The target is a bacterial Dabb family protein.

Target sequence: MLRHVVLFKLADPTPDKLQEVKDKLLSLKGRVPQLLDIEVGIDVVRSERSYDVALITTFASLEDMNAYQVHPYHVEVGSFIATVRQAAAAVDFIID

Starting binder: SNYDYENMSIEELIELMREMVREGKSEEEVMEVIIAILERIVKDGKSRKEIKEILKIMIEILKDYSPTHAQMIKNTLENRQ

A model of the two together, with the target as the first chain:
């Protein structure tokens, strides 16, 4: 199985904006068949090296992750995230 | 639906979108075809390379007609979520 992890820095990370981003990402749950699991967290440490939001998703394969990324519902969510995101970083790794 | 998207290939859907843009169809009507193309990419299990090619074609068709729709596809091409 494949785990897809994305860290986001927001341009304006107010508590309301952080919650809005979390809710929008969680709205993918149950709407994309390839998305086996989703977890979203808001950073609580707030250090200089901290990002603001973590997205953790699980797929059966890289092919399924590719399908997720172009799924119409994900495309809509991604358009919203693009309006508020300053930076992103990702790691994709195989799990047993 | 006014169109039978389920019986059209991705190539036919792209040409339909191109024709609708030329004819000045509404942004809502063009959005329906965009969604149909994306759903077909998923259903067909297109490779990452094939997906990028299709998205680039869509951006070219949309850029002078709907900057909002073109930007939506550009965000998807960047693959950051």
């Amino acid at each position: 199985m494949l785990r897809h992890v994305v860290l986001f820095k927001l341009a304006d990370p107010t508590p309301d904006k952080l919650q809005e981003v979390k809710d929008k990402l969680l709205s993918l749950k149950g709407r994309v068949p390839q998305l086996l699991d989703i977890e979203v967290g808001i950073d609580v440490v707030r250090s200089e090296r901290s990002y603001d939001v973590a997205l953790i998703t699980t797929f059966a394969s890289l092919e399924d992750m590719n399908a997720y990324q172009v799924h119409p519902y994900h495309v809509e969510v991604g358009s919203f995230i693009a309006t508020v995101r300053q930076a992103a970083a990702a790691v994709d790794f195989i799990i047993d | 639906s006014n169109y039978d998207y389920e019986n059209m290939s991705i190539e036919e859907l792209i040409e339909l979108m191109r024709e609708m843009v030329r004819e000045g169809k509404s942004e809502e009507e063009v959005m329906e075809v965009i969604i149909a193309i994306l759903e077909r990419i998923v259903k067909d299990g297109k490779s990452r390379k094939e997906i990028k090619e299709i998205l680039k074609i869509m951006i070219e068709i949309l850029k002078d007609y709907s900057p909002t729709h073109a930007q939506m596809i550009k965000n998807t091409l960047e693959n950051r979520q």

All structures and binding changes described here are computed predictions, and none has been confirmed by measurement.

The first step is R80M, in the binder's fourth helix, where Arg80 only grazes the target's Val6. The R80M form is predicted to grip the target far more tightly and becomes the running best. Met80 lies against the target's Asn66, Gln69 and Val70, and the binder's Arg48 gains hydrogen bonds to Asn66 and Gln69, while its Gln81 loses backbone bonds to the target's His4 and Gln69. An uncharged, flexible side chain seems to let the binder settle differently on this patch.

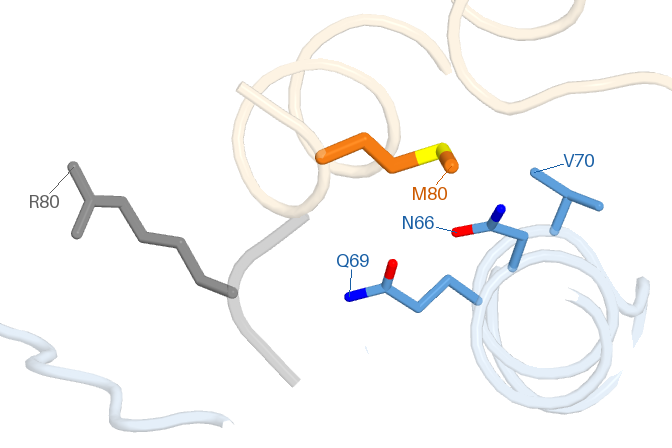
R80M with the old binder laid onto the new pose, showing the old side chain in gray, the new one in orange, and target Asn66, Gln69 and Val70 in blue. Only one of the repeated predictions is pictured each time, with dashes for its possible hydrogen bonds; a bond that most other predictions lack is treated as absent in the text.

M80Q replaces that methionine, which rests on target Asn66, Gln69 and Val70. With the running best as the baseline, the swap sharply lowers predicted affinity. Gln80 hydrogen-bonds to Gln69 but gives up the packing, and binder Arg48 loses its own bond to Gln69. Since glutamine is similar in length, methionine's nonpolar character is probably what counts.

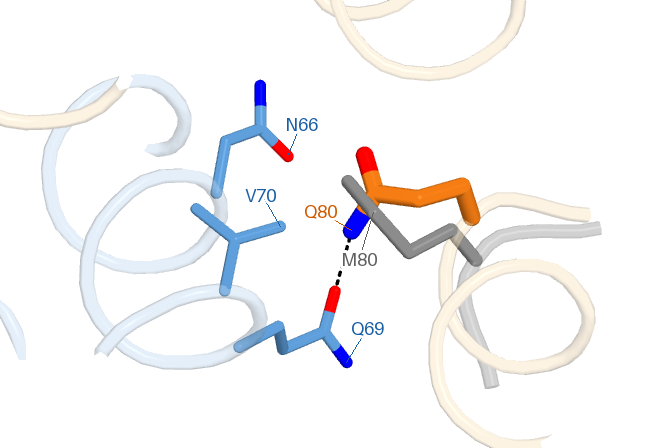
M80Q beside target Asn66, Gln69 and Val70.

M80I puts a branched hydrophobe in place of the same methionine. Against the running best, the prediction is weaker binding. Ile80 packs only against target Gln69, and binder Arg48 loses its hydrogen bonds. Being nonpolar is apparently not enough without methionine's reach and flexibility.

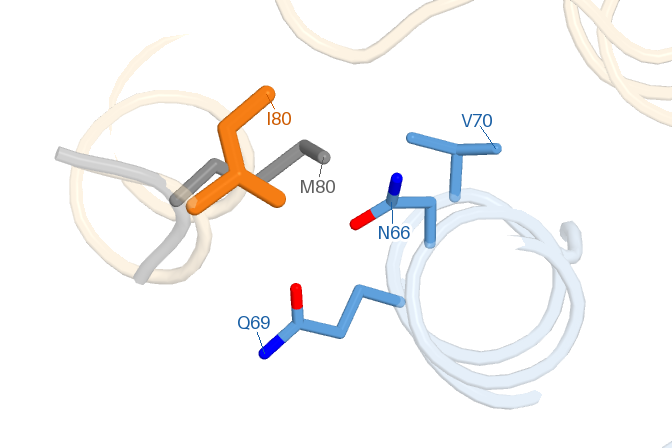
M80I beside target Asn66, Gln69 and Val70.

The next step pairs N75S with T76E. In the binder, Asn75 leans on target Ala82, and Thr76 on target Val70 and Val75. This form is predicted to hold the target far less tightly. Ser75 scarcely reaches Ala82, Glu76 keeps only Val75, and the backbone of binder Asn79 loses its hydrogen bond to target Gln69. A carboxylate among valines is a plausible culprit, though the two swaps cannot be separated.

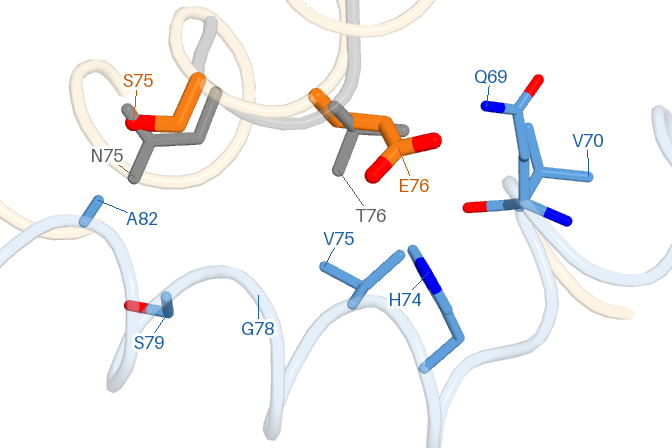
N75S and T76E with target Gln69, Val70, His74, Val75, Gly78, Ser79 and Ala82.

R48D, in the binder's third helix, reverses the charge of the arginine that bonds to target Asn66 and Gln69. It lowers computed affinity relative to the running best. Asp48 just brushes Asn66, probably being too short to reach the arginine's partners, and it cannot donate hydrogen bonds as a guanidinium group does.

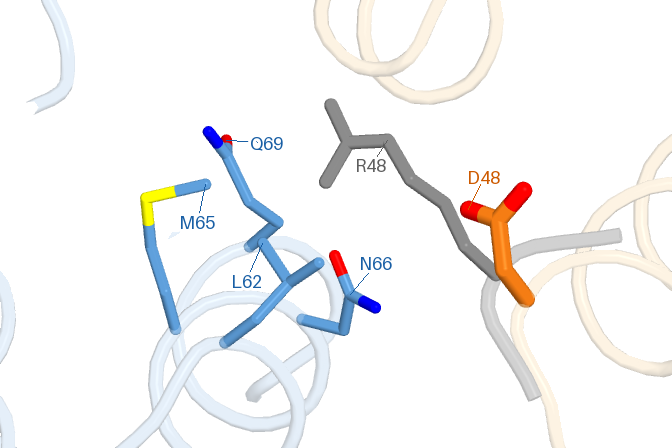
R48D with target Leu62, Met65, Asn66 and Gln69.

E39N and K74E come together. Glu39, in the binder's second helix, sits against target Pro72, while binder Lys74 has no lasting contact. Compared with the running best, the pair is predicted to bind more strongly, and both swaps are carried forward. Asn39 only skims Pro72 and Glu74 finds no steady partner, so the contacts explain neither the gain nor which swap supplies it.

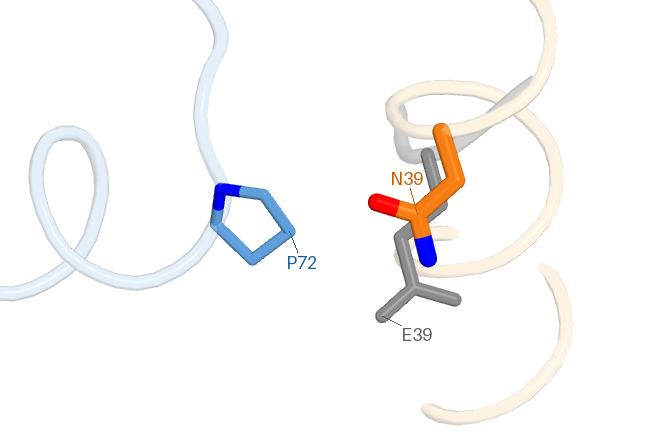
E39N beside target Pro72.

R48S again replaces the arginine bonded to target Asn66 and Gln69, this time with a small neutral residue. The R48S form has a looser predicted grip than the running best. Ser48 makes only glancing contact with Asn66. As serine and aspartate both fall short, the cost likely comes from losing arginine's reach and hydrogen bonds, whether or not a negative charge is added.

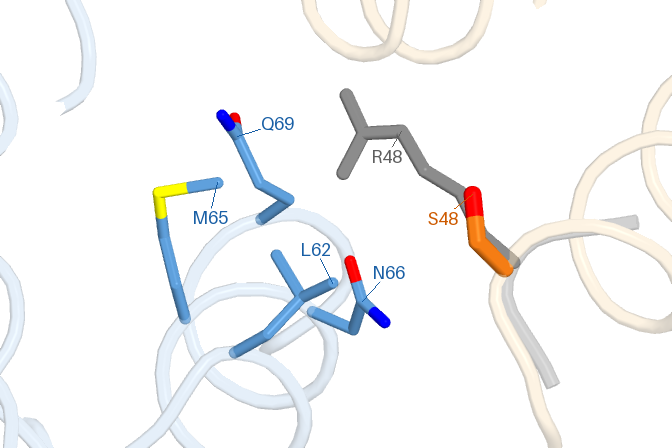
R48S with target Leu62, Met65, Asn66 and Gln69.

E78P changes a glutamate in the binder's fourth helix that forms a salt bridge with target Arg85. Predicted affinity drops far below that of the running best. Pro78 has no stable contact, binder Arg48 and Asn79 lose their bonds to target Gln69, and binder Thr76 leaves target Val75. Beyond removing the charge pair, proline lacks a backbone NH and may distort the helix, which would account for the wider losses.

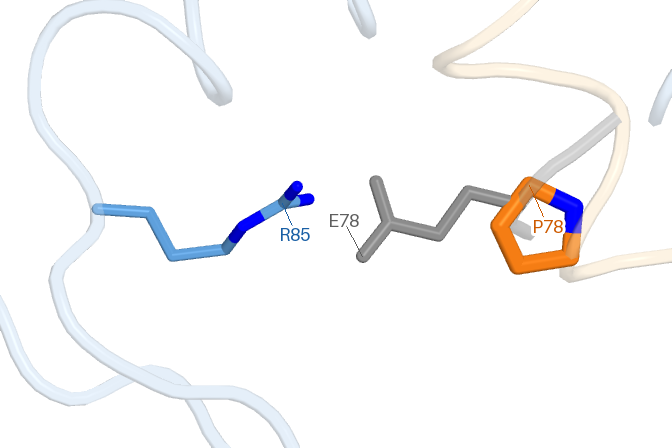
E78P with target Arg85.

I41L alters a second-helix isoleucine in marginal contact with target Val70. Set against the running best, it is computed to be equivalent and is not kept. Leu41 is just as peripheral, and the extra packing that binder Asn39 and Val42 pick up brings no clear benefit.

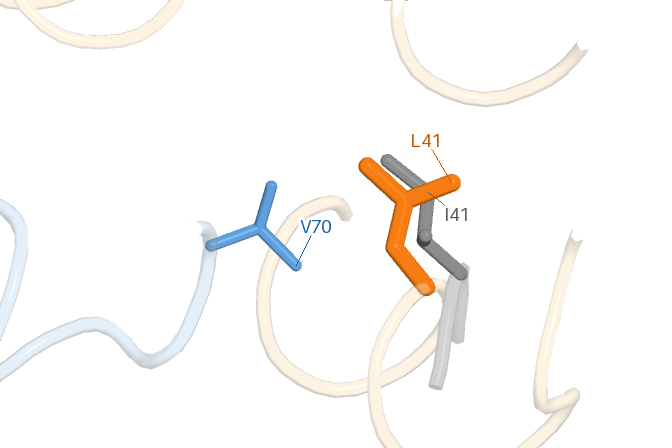
I41L beside target Val70.

T76S and E78A together shorten the threonine on target Val70 and Val75 and the glutamate paired with target Arg85. This form is expected to grip less tightly than the running best. Ser76 only grazes target Gln69 and Val75, Ala78 has no steady contact, and binder Asn79 loses a hydrogen bond to Arg85. The missing methyl group, the missing charge or both could be responsible.

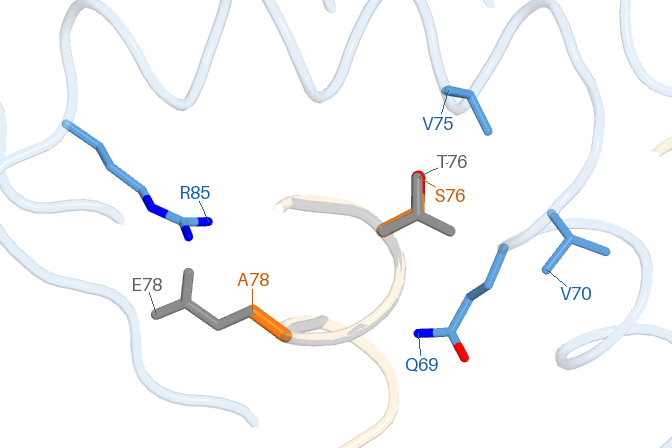
T76S and E78A with target Gln69, Val70, Val75 and Arg85.

L38Y puts an aromatic ring where the binder's Leu38 meets target Pro72. Taking the running best as the baseline, it greatly reduces modelled affinity. Tyr38 lies on target Val70 and Val75 instead, and binder Thr76 loses its contact with Val75. The ring may be too bulky here, intruding on the surface the threonine uses.

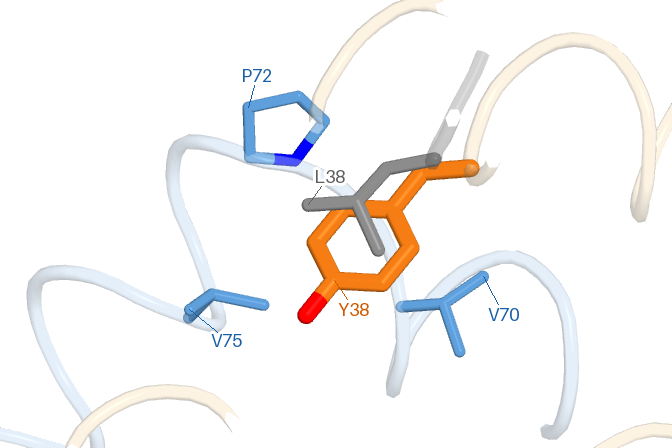
L38Y with target Val70, Pro72 and Val75.

V42I adds one carbon to a second-helix valine that rests on target Ala67. Versus the running best, the prediction is stronger binding, and the swap is kept. Ile42 retains Ala67 and also reaches target Val70 and His71, so it probably fills a little spare room without displacing its neighbours.

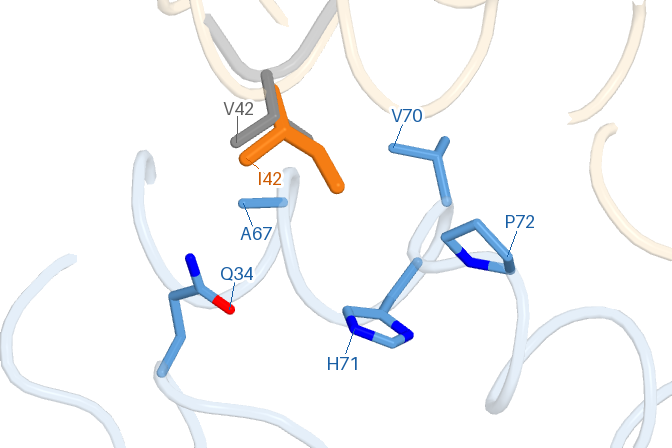
V42I with target Gln34, Ala67, Val70, His71 and Pro72.

I51L is then combined with M80R. The binder's Ile51 touches target Asn66, and its Met80 touches both Asn66 and Gln69. The resulting form is predicted to grip far more loosely than the running best. Leu51 adds contact with target Val70, but Arg80 ends up close to the positively charged target Arg85, whose salt bridge to binder Glu78 disappears. Repulsion is a likely cause, consistent with the earlier preference for methionine, although Leu51 may also contribute.

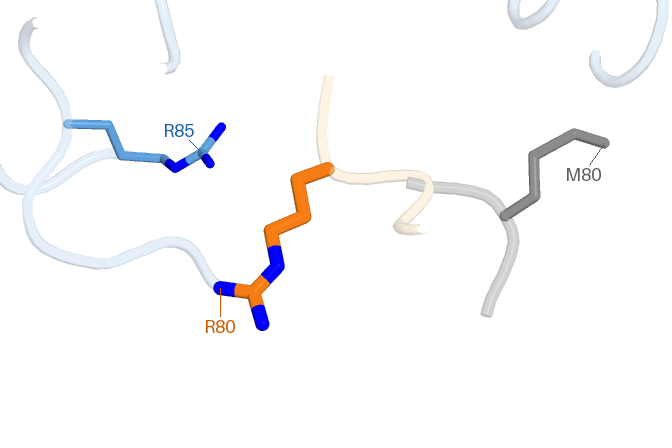
M80R with target Arg85, the old binder laid onto the new pose.

P67K replaces a proline in the binder's fourth helix that has no persistent target contact. It leaves predicted affinity about level with the running best and is not adopted. Lys67 also stays out of the interface, and new hydrogen bonds from binder Asn75 to the target's Arg85 and Gly78 backbone make no evident difference.

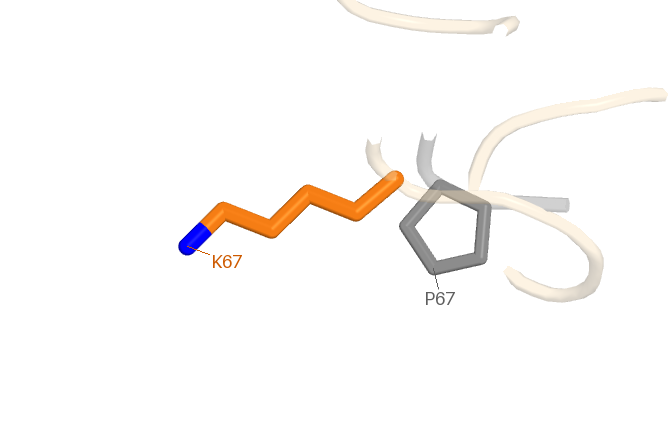
P67K, with no target residue near enough to draw.

Y5F removes the hydroxyl from a binder loop tyrosine that does not steadily engage the target. Beside the running best, it is predicted to be equivalent, so Tyr5 stays. Phe5 has no regular partner on the target either, which presumably explains the indifference.

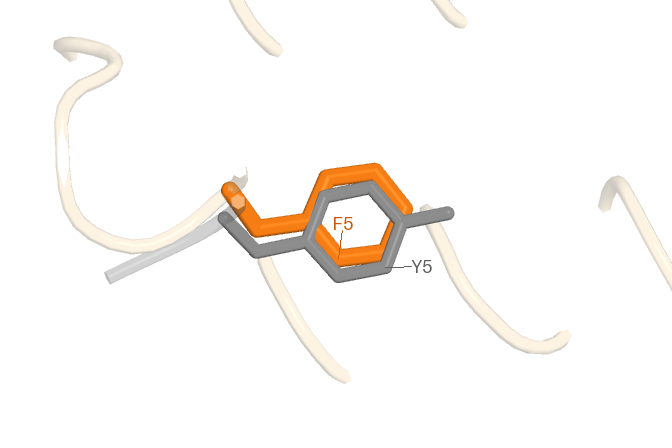
Y5F, with no target residue near enough to draw.

N79Q lengthens the binder asparagine whose backbone bonds to target Gln69. The N79Q form is modelled to grip about as tightly as the running best and is not carried forward. Gln79 lightly brushes target Gln69, His74 and Gly78 without that bond, suggesting that its loss alone does not explain the earlier setbacks.

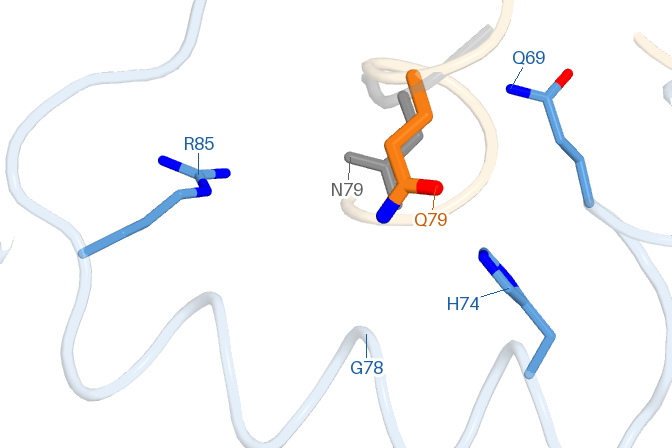
N79Q with target Gln69, His74, Gly78 and Arg85.

The overall best design carries R80M, E39N, K74E and V42I. It is predicted to bind far better than the starting binder, with a confidently modelled interface.

Final binder: SNYDYENMSIEELIELMREMVREGKSEEEVMEVIIAILNRIIKDGKSRKEIKEILKIMIEILKDYSPTHAQMIENTLENMQ

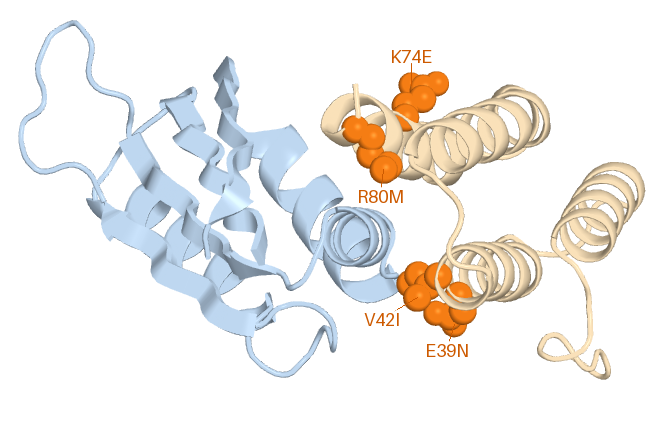
The whole final complex, with the target in pale blue, the binder in pale orange and the side chains that differ from the start as orange spheres.

The predictions favor a binder that covers the target's helical surface from Asn66 to Val75 with nonpolar side chains of closely matched size. At binder position 80 that means methionine, in preference to isoleucine and especially to glutamine or arginine. Position 42 does better with isoleucine than valine, and position 38 far better with leucine than tyrosine. In the final model, binder Ile35 joins Leu38 on target Pro72, while binder Met72 and Thr76 cover target Val75, although Ile35 and Met72 are never varied and Thr76 only in paired swaps.

Around this core, the predictions favor a long hydrogen-bond donor, binder Arg48, facing target Asn66 and Gln69, and an acid, binder Glu78, facing target Arg85. Binder positions 5, 41, 67 and 79 tolerate the swaps tried. The things to avoid are short side chains at 48, proline at 78, a bulky ring at 38, and polar or positive residues at 80.